The target is protein GrpE from Saganbacteria.

Target sequence: METENQDTKNEPQVPNQGEGIEIKDELETFQGDLEALKDEINKKEDENKELKNKLLRTLADFDNYKKRIAKEKEELIKFGNETLVFELLPVLDCFEHAIAAAKKSNDENIILGIELVKKQMIDTFKKLGVFEVEAIDKPYDPHFHEAMSKQESDKPENTVICELRKGYTLNGKLVRPAMVIVSEKK

Starting binder: SIVPQLRIAVQKVLRAARRRDDDDDDDGEIFGELRKILKKFAKILLKAFGPDMSPEERQQLVDMLRELS

Predicted starting complex, target first:
């Protein structure tokens, strides 16, 4: 039943002027200040929750971004040479033209020299993961072969009988199909 | 023709070799091997077919050898 004038400790100039009316007015002011502080605390707690939720969402988005970038990097490493390999395939085709031209001169040393360099190029391409498509005497496979025409043959129907241009893969992915002629009965 | 297509390929191999050296991986060494092989091929073409080539084609092979050295 005491302690109603505790405010005099907190503010030395606060007059204890009240009959019952002045004390009641100070209590109403104090309760109003408490309610304002509670509202401010609740507002800051809500802001903190919103900021925490934004942070968690941002961290989740960043983790998803990191996973996507790591996957894209892995694919670039594995297949980043595809365009370059495709642009180099005409060099392999040029060896056959050079060999044919050298055979017209009947210079065996030139022919063997070109064939040796061709083999070195093919072996180096294998180190990049570049391999020839198997075609001659294989069943036609539209995933790896492009049939240019059909010819009558003693071989089973839809067997590759001629390879017009070699096909290649890079790490199992088709870079260029083999251009072929396939067998036709009758 | 062979010579212009070879020139394009040489330029692409040289560019790829420079980029791979920055990454310090095995592909850089492999593109270095391709450079040497293309140099051998250009030399054979010049020696075997040089007299029958146009002056422009012969000059392209000489330029390729300079770029590949």
């Amino acid at each position: 039943m005491e302690t109603e004038n505790q405010d005099t400790k907190n503010e030395p100039q606060v007059p204890n002027q009240g009959e019952g009316i002045e004390i009641k007015d100070e209590l109403e002011t104090f309760q109003g200040d408490l309610e304002a502080l509670k509202d401010e605390i609740n507002k800051k707690e809500d802001e903190n929750k919103e900021l925490k939720n934004k942070l968690l969402r941002t961290l989740a988005d960043f983790d998803n971004y990191k996973k996507r970038i790591a996957k894209e990097k892995e694919e670039l490493i594995k297949f980043g040479n595809e365009t370059l390999v495709f642009e180099l395939l005409p060099v392999l085709d040029c060896f056959e033209h050079a060999i044919a031209a050298a055979k017209k001169s009947n210079d065996e040393n030139i022919i063997l020299g070109i064939e040796l360099v061709k083999k070195q190029m093919i072996d180096t391409f294998k180190k990049l993961g570049v391999f020839e498509v198997e075609a001659i005497d294989k069943p036609y496979d539209p995933h790896f072969h492009e049939a240019m025409s059909k010819q009558e043959s003693d071989k089973p129907e839809n067997t590759v009988i001629c390879e017009l241009r070699k096909g290649y893969t890079l790490n199992g992915k088709l870079v260029r199909p083999a251009m072929v002629i396939v067998s036709e009965k009758k | 023709s062979i010579v212009p297509q070879l020139r394009i390929a040489v330029q692409k191999v040289l560019r790829a070799a420079r980029r791979r050296d920055d990454d310090d991986d095995d592909d850089g060494e492999i593109f270095g091997e391709l450079r040497k092989i293309l140099k051998k091929f250009a030399k054979i073409l010049l020696k075997a077919f040089g007299p029958d080539m146009s002056p422009e084609e012969r000059q392209q092979l000489v330029d390729m050898l300079r770029e590949l050295s």

All structures and binding effects here are computed predictions, not experimental measurements.

Is it true that F49→P in the binder's second helix would leave binding unaffected?

Prediction: No, binding would drop sharply. F49 rests against the target's A101 and A102, and with proline no reliable binding pose emerges. Proline removes the aromatic ring and lacks a backbone NH, so it may also distort the helix. F49 stays.

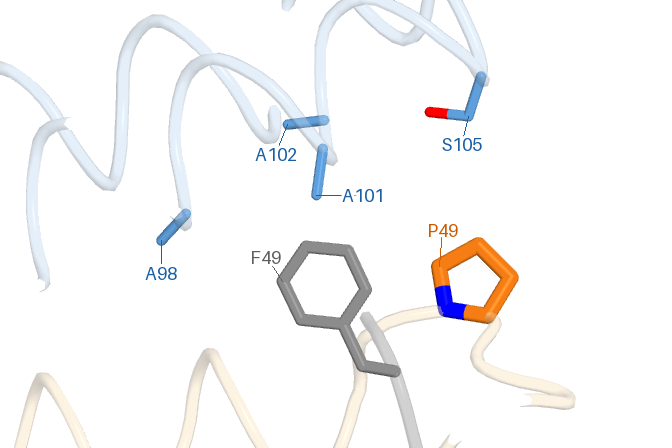
F49→P laid onto the earlier design's pose near target A98, A101, A102 and S105, with the old side chain gray, the new orange and target residues blue. The close-ups each come from a single predicted structure, whose polar contacts are dashed; the discussion ignores those that don't recur across predictions.

Is the D27→W variant, in the second helix, going to bind the target worse?

Prediction: Yes, worse. D27 hydrogen-bonds to the target's N81, whereas tryptophan lies against N81, L84 and L128. Binder L6 gains target C94, but binder I30 loses target K127. The bulky ring may suit this partly polar spot poorly, and D27 stays.

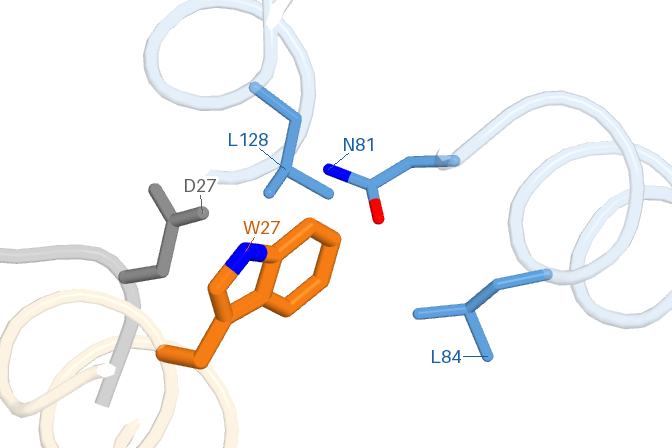
D27→W beside target N81, L84 and L128.

Rank Q5→M, in the first helix, against the running best: which binds more strongly?

Prediction: Neither; they look equivalent. Q5 only grazes the target's P90 and C94, and methionine settles against both. The added nonpolar contact apparently counts for little, and the mutation is not kept.

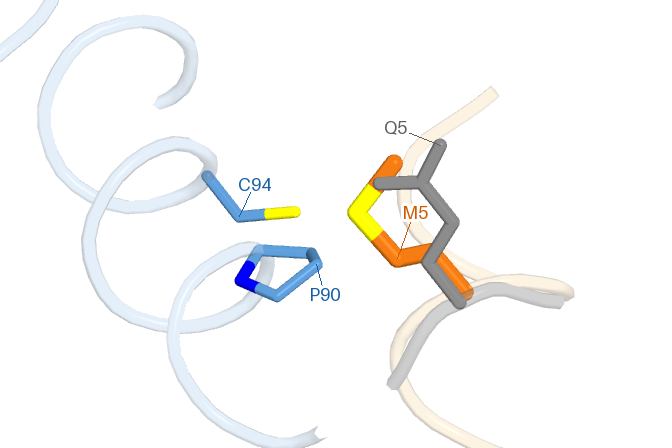
Q5→M beside target P90 and C94.

Would R20→K in the first helix, together with D27→S, leave binding unaffected?

Prediction: No, binding would drop. R20 and D27 both hydrogen-bond to the target's N81. Lysine hardly reaches it, and the short serine makes no lasting target contact. Leaving N81 without these partners may explain the drop, though the mutations cannot be judged separately. Neither is kept.

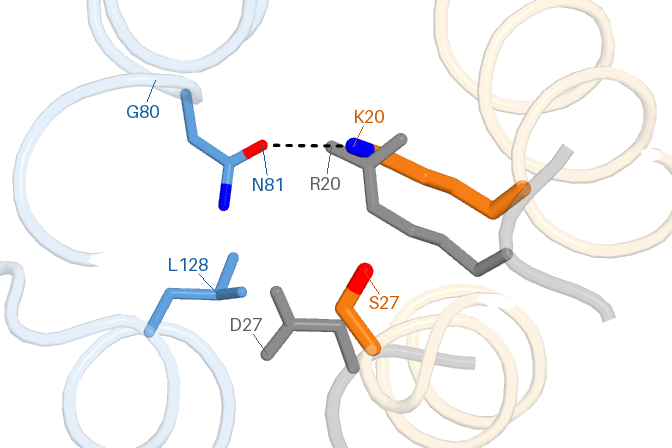
R20→K and D27→S near target G80, N81 and L128.

Is the variant with I2→F, in the first helix, and F49→W going to bind worse?

Prediction: No, about equally. F2 keeps isoleucine's contacts with target C94 and H97 and adds A98. W49 extends from target A101 and A102 to A98, I110 and I114. Elsewhere, gains such as a hydrogen bond from binder R20 to the target's G80 backbone come with losses, including binder D27's bond to N81. These may cancel out, and neither mutation is kept.

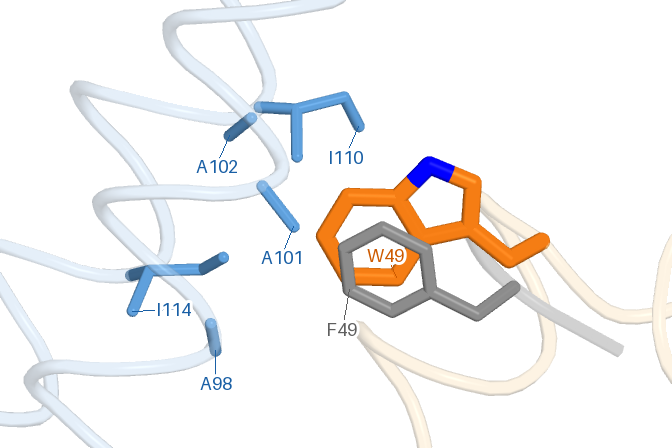
F49→W beside target A98, A101, A102, I110 and I114.

Rank I2→M against the running best: which binds more strongly?

Prediction: The variant appears stronger. I2 touches the target's C94 and H97, while methionine touches C94 and A98. Its flexible, unbranched chain may fit this nonpolar patch better, even though binder L38 loses target M121. The variant becomes the running best.

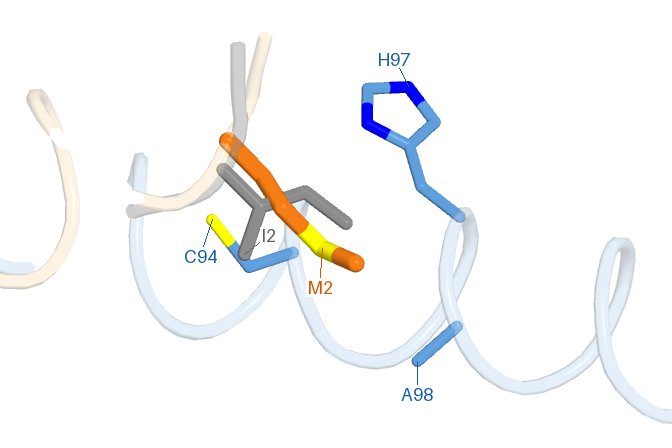
I2→M beside target C94, H97 and A98.

Is it true that R20→E would leave binding unaffected?

Prediction: No, binding would drop. Arginine's hydrogen bond to the target's N81 disappears, and glutamate finds no steady partner. The lost bond, the reversed charge or both could be responsible. R20 stays.

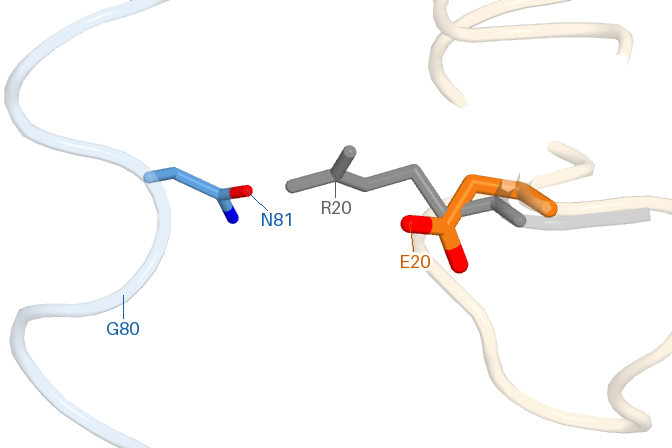
R20→E near target G80 and N81.

Is the E33→L variant, in the second helix, going to bind worse?

Prediction: Yes, worse. E33 forms a salt bridge with the target's K127, while leucine merely brushes T124 and K127. Giving up a charge pair for so little packing is the likely cost, and E33 stays.

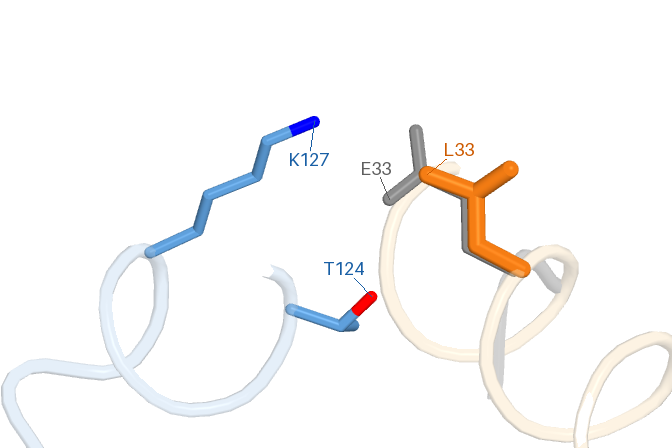
E33→L near target T124 and K127.

Rank A16→R in the first helix plus L34→F in the second against the running best: which binds more strongly?

Prediction: The variant appears stronger. A16 touches the target's L84; arginine also reaches T83 and forms a salt bridge with E87. F34 keeps leucine's contacts with target M121, T124 and F125 and adds L84, L88 and L128. Binder K12 loses its salt bridge to E87, and binder D27 its bond to N81. The new charge pair, the fuller hydrophobic packing or both may account for the gain. Both mutations enter the running best.

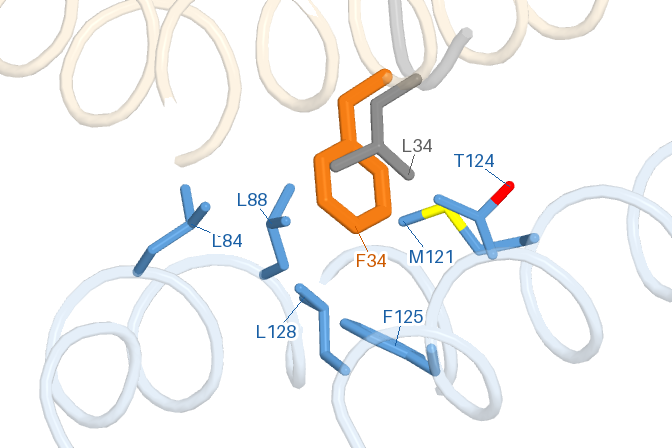
L34→F among target L84, L88, M121, T124, F125 and L128.

Would F34→Y with K40→H, both in the second helix, leave binding unaffected?

Prediction: No, binding would fall steeply. Tyrosine keeps most of F34's contacts but loses the target's L84. Histidine still touches target V117, now joined by binder F41, but lacks lysine's hydrogen bond to Q120. A hydroxyl in a greasy pocket and the missing bond are both plausible costs, which this pair cannot separate. Neither mutation is kept.

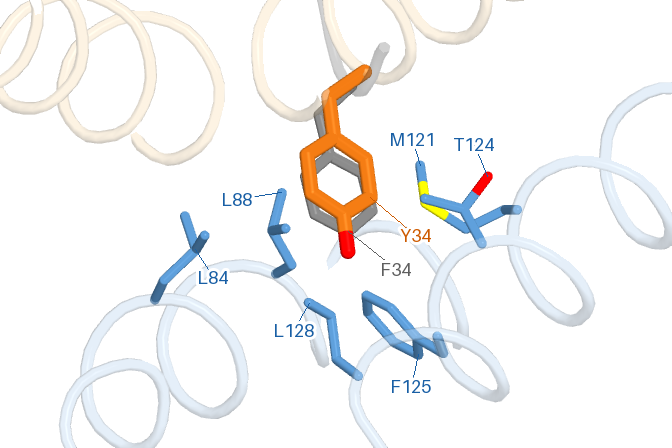
F34→Y among target L84, L88, M121, T124, F125 and L128.

Is the R7→Y variant, in the first helix, going to bind worse?

Prediction: No, about equally. Neither residue makes lasting contact with the target, which probably explains why trading a charge for a ring matters so little. R7 stays.

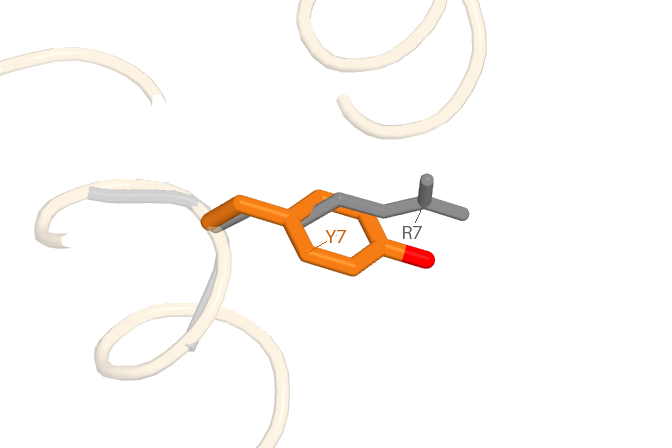
R7→Y, with no target residue close enough to be drawn.

Rank R20→A against the running best: which binds more strongly?

Prediction: Neither; they look equivalent. In the current running best, R20 no longer bonds to the target's N81 and only skims G80. Alanine makes no steady contact, but there seems little left to lose. R20 stays.

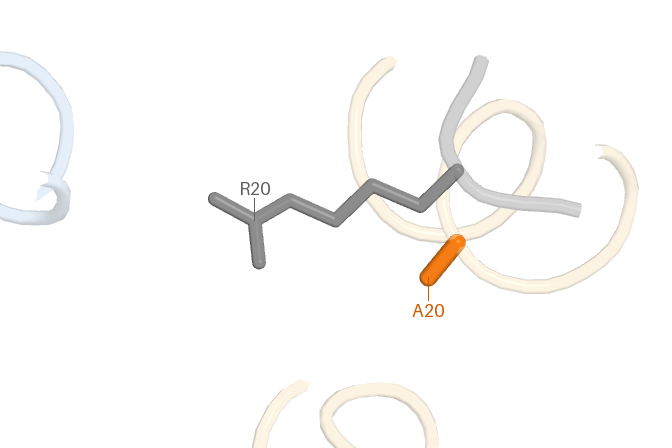
R20→A, with the old binder laid onto the new pose and no target residue close enough to be drawn.

Is it true that R20→S would leave binding unaffected?

Prediction: Yes, essentially unaffected. Serine gives up the faint contact with the target's G80 and, like alanine, gains nothing. The earlier drops involving R20 came while it still bonded to N81, so its value may depend on the surrounding design. Serine is not adopted.

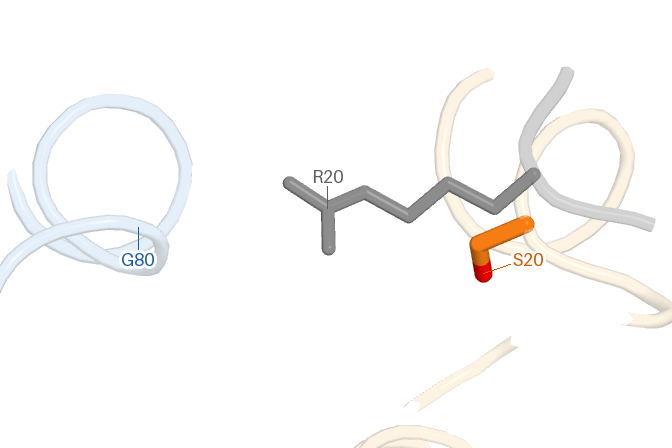
R20→S near target G80.

Is the I37→F variant, in the second helix, going to bind worse?

Prediction: Yes, far worse. Both side chains lie against the target's Q120 and M121, but binder K40 loses its hydrogen bond to Q120. The ring may crowd its neighbors, although the contacts alone hardly explain so large a drop. I37 stays.

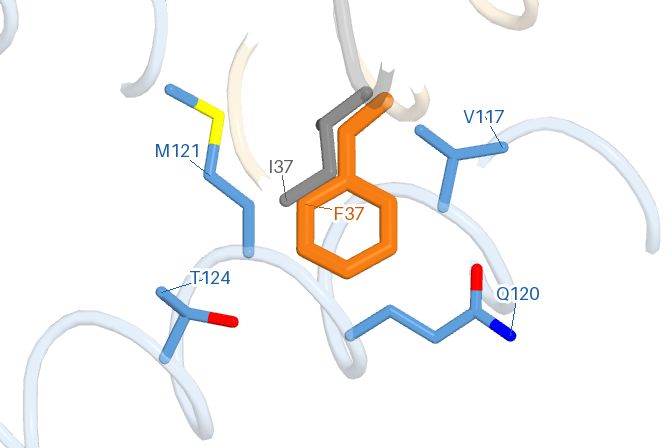
I37→F near target V117, Q120, M121 and T124.

Rank V13→F, in the first helix, against the running best: which binds more strongly?

Prediction: The variant appears stronger. Valine and phenylalanine both meet the target's L84 and L88, and the larger ring probably covers these leucines more fully. Farther away, binder F49 gains target A98. The variant becomes the running best.

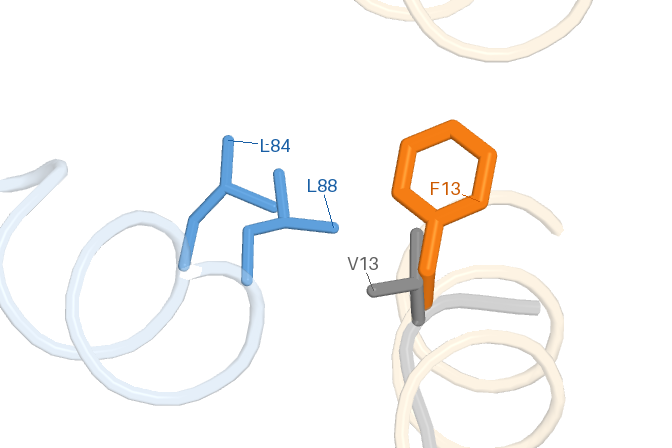
V13→F beside target L84 and L88.

Would L6→W, in the first helix, leave binding unaffected?

Prediction: No, binding would drop. L6 nestles against the target's V91 and C94, whereas tryptophan keeps only V91. Binder A9 picks up target P90, but binder M2 loses A98, suggesting that the large ring shifts this end of the helix. L6 stays.

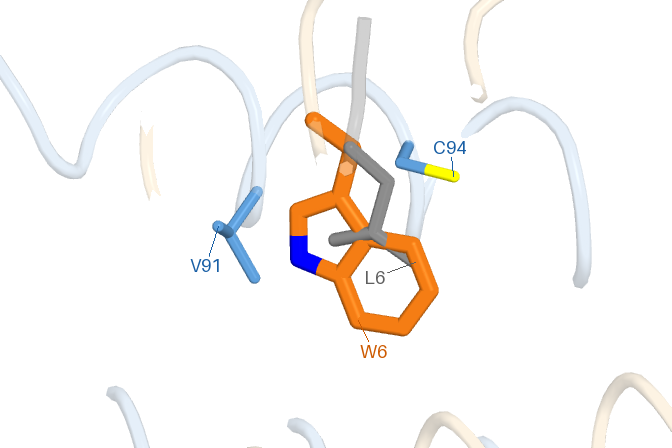
L6→W near target V91 and C94.

With F13 in place, is the R20→A variant going to bind worse?

Prediction: No, about equally. R20 only grazes the target's G80 and N81, and alanine has no lasting contact, so arginine again looks dispensable. The running best is unchanged.

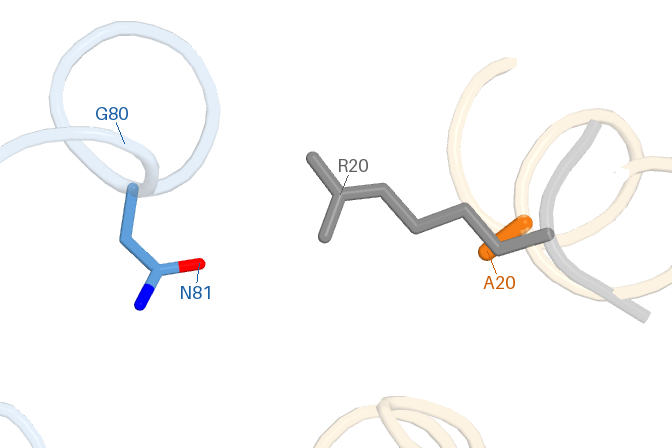
R20→A near target G80 and N81.

The best design overall carries I2→M, V13→F, A16→R and L34→F. It is predicted to bind far better than the starting binder, through a confidently modelled interface.

Final binder: SMVPQLRIAVQKFLRRARRRDDDDDDDGEIFGEFRKILKKFAKILLKAFGPDMSPEERQQLVDMLRELS

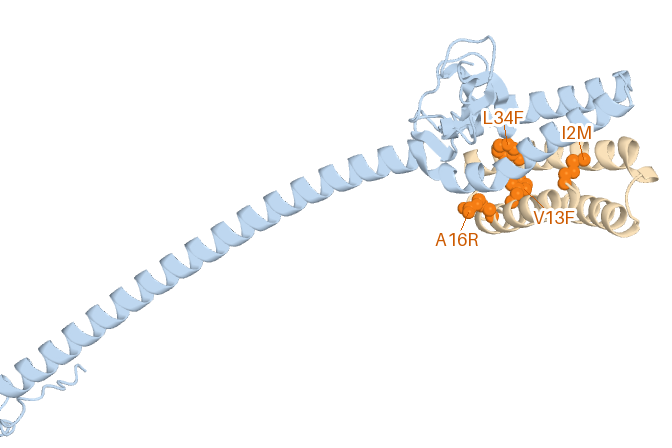
The final complex, with the target pale blue, the binder pale orange and side chains that differ from the start as orange spheres.

The predictions favor a binder that covers this target's hydrophobic helical face with side chains sized to each site. Binder F13 suits target L84 and L88, and F34, introduced together with R16, sits among L88, M121, F125 and L128. Around target V91, C94 and A98, the models favor flexible M2 and moderately sized L6. Binder I37 suits target Q120 and M121. Binder F41, never varied, covers V91, C94, F95 and A98, while an aromatic ring at 49 lies over A101 and A102.

At the polar margins, the favored design pairs binder E33 with target K127, R16 with E87, and K40 with Q120, though only E33 was tested alone. Binder positions 5 and 7 tolerate the mutations tried, and position 20 accepts small residues once its bond to target N81 is gone.

The predictions argue against proline at 49, leucine at 33, large rings at 6, 27 or 37, and Y34 combined with H40. In the earlier designs, they also disfavor E20, and K20 combined with S27.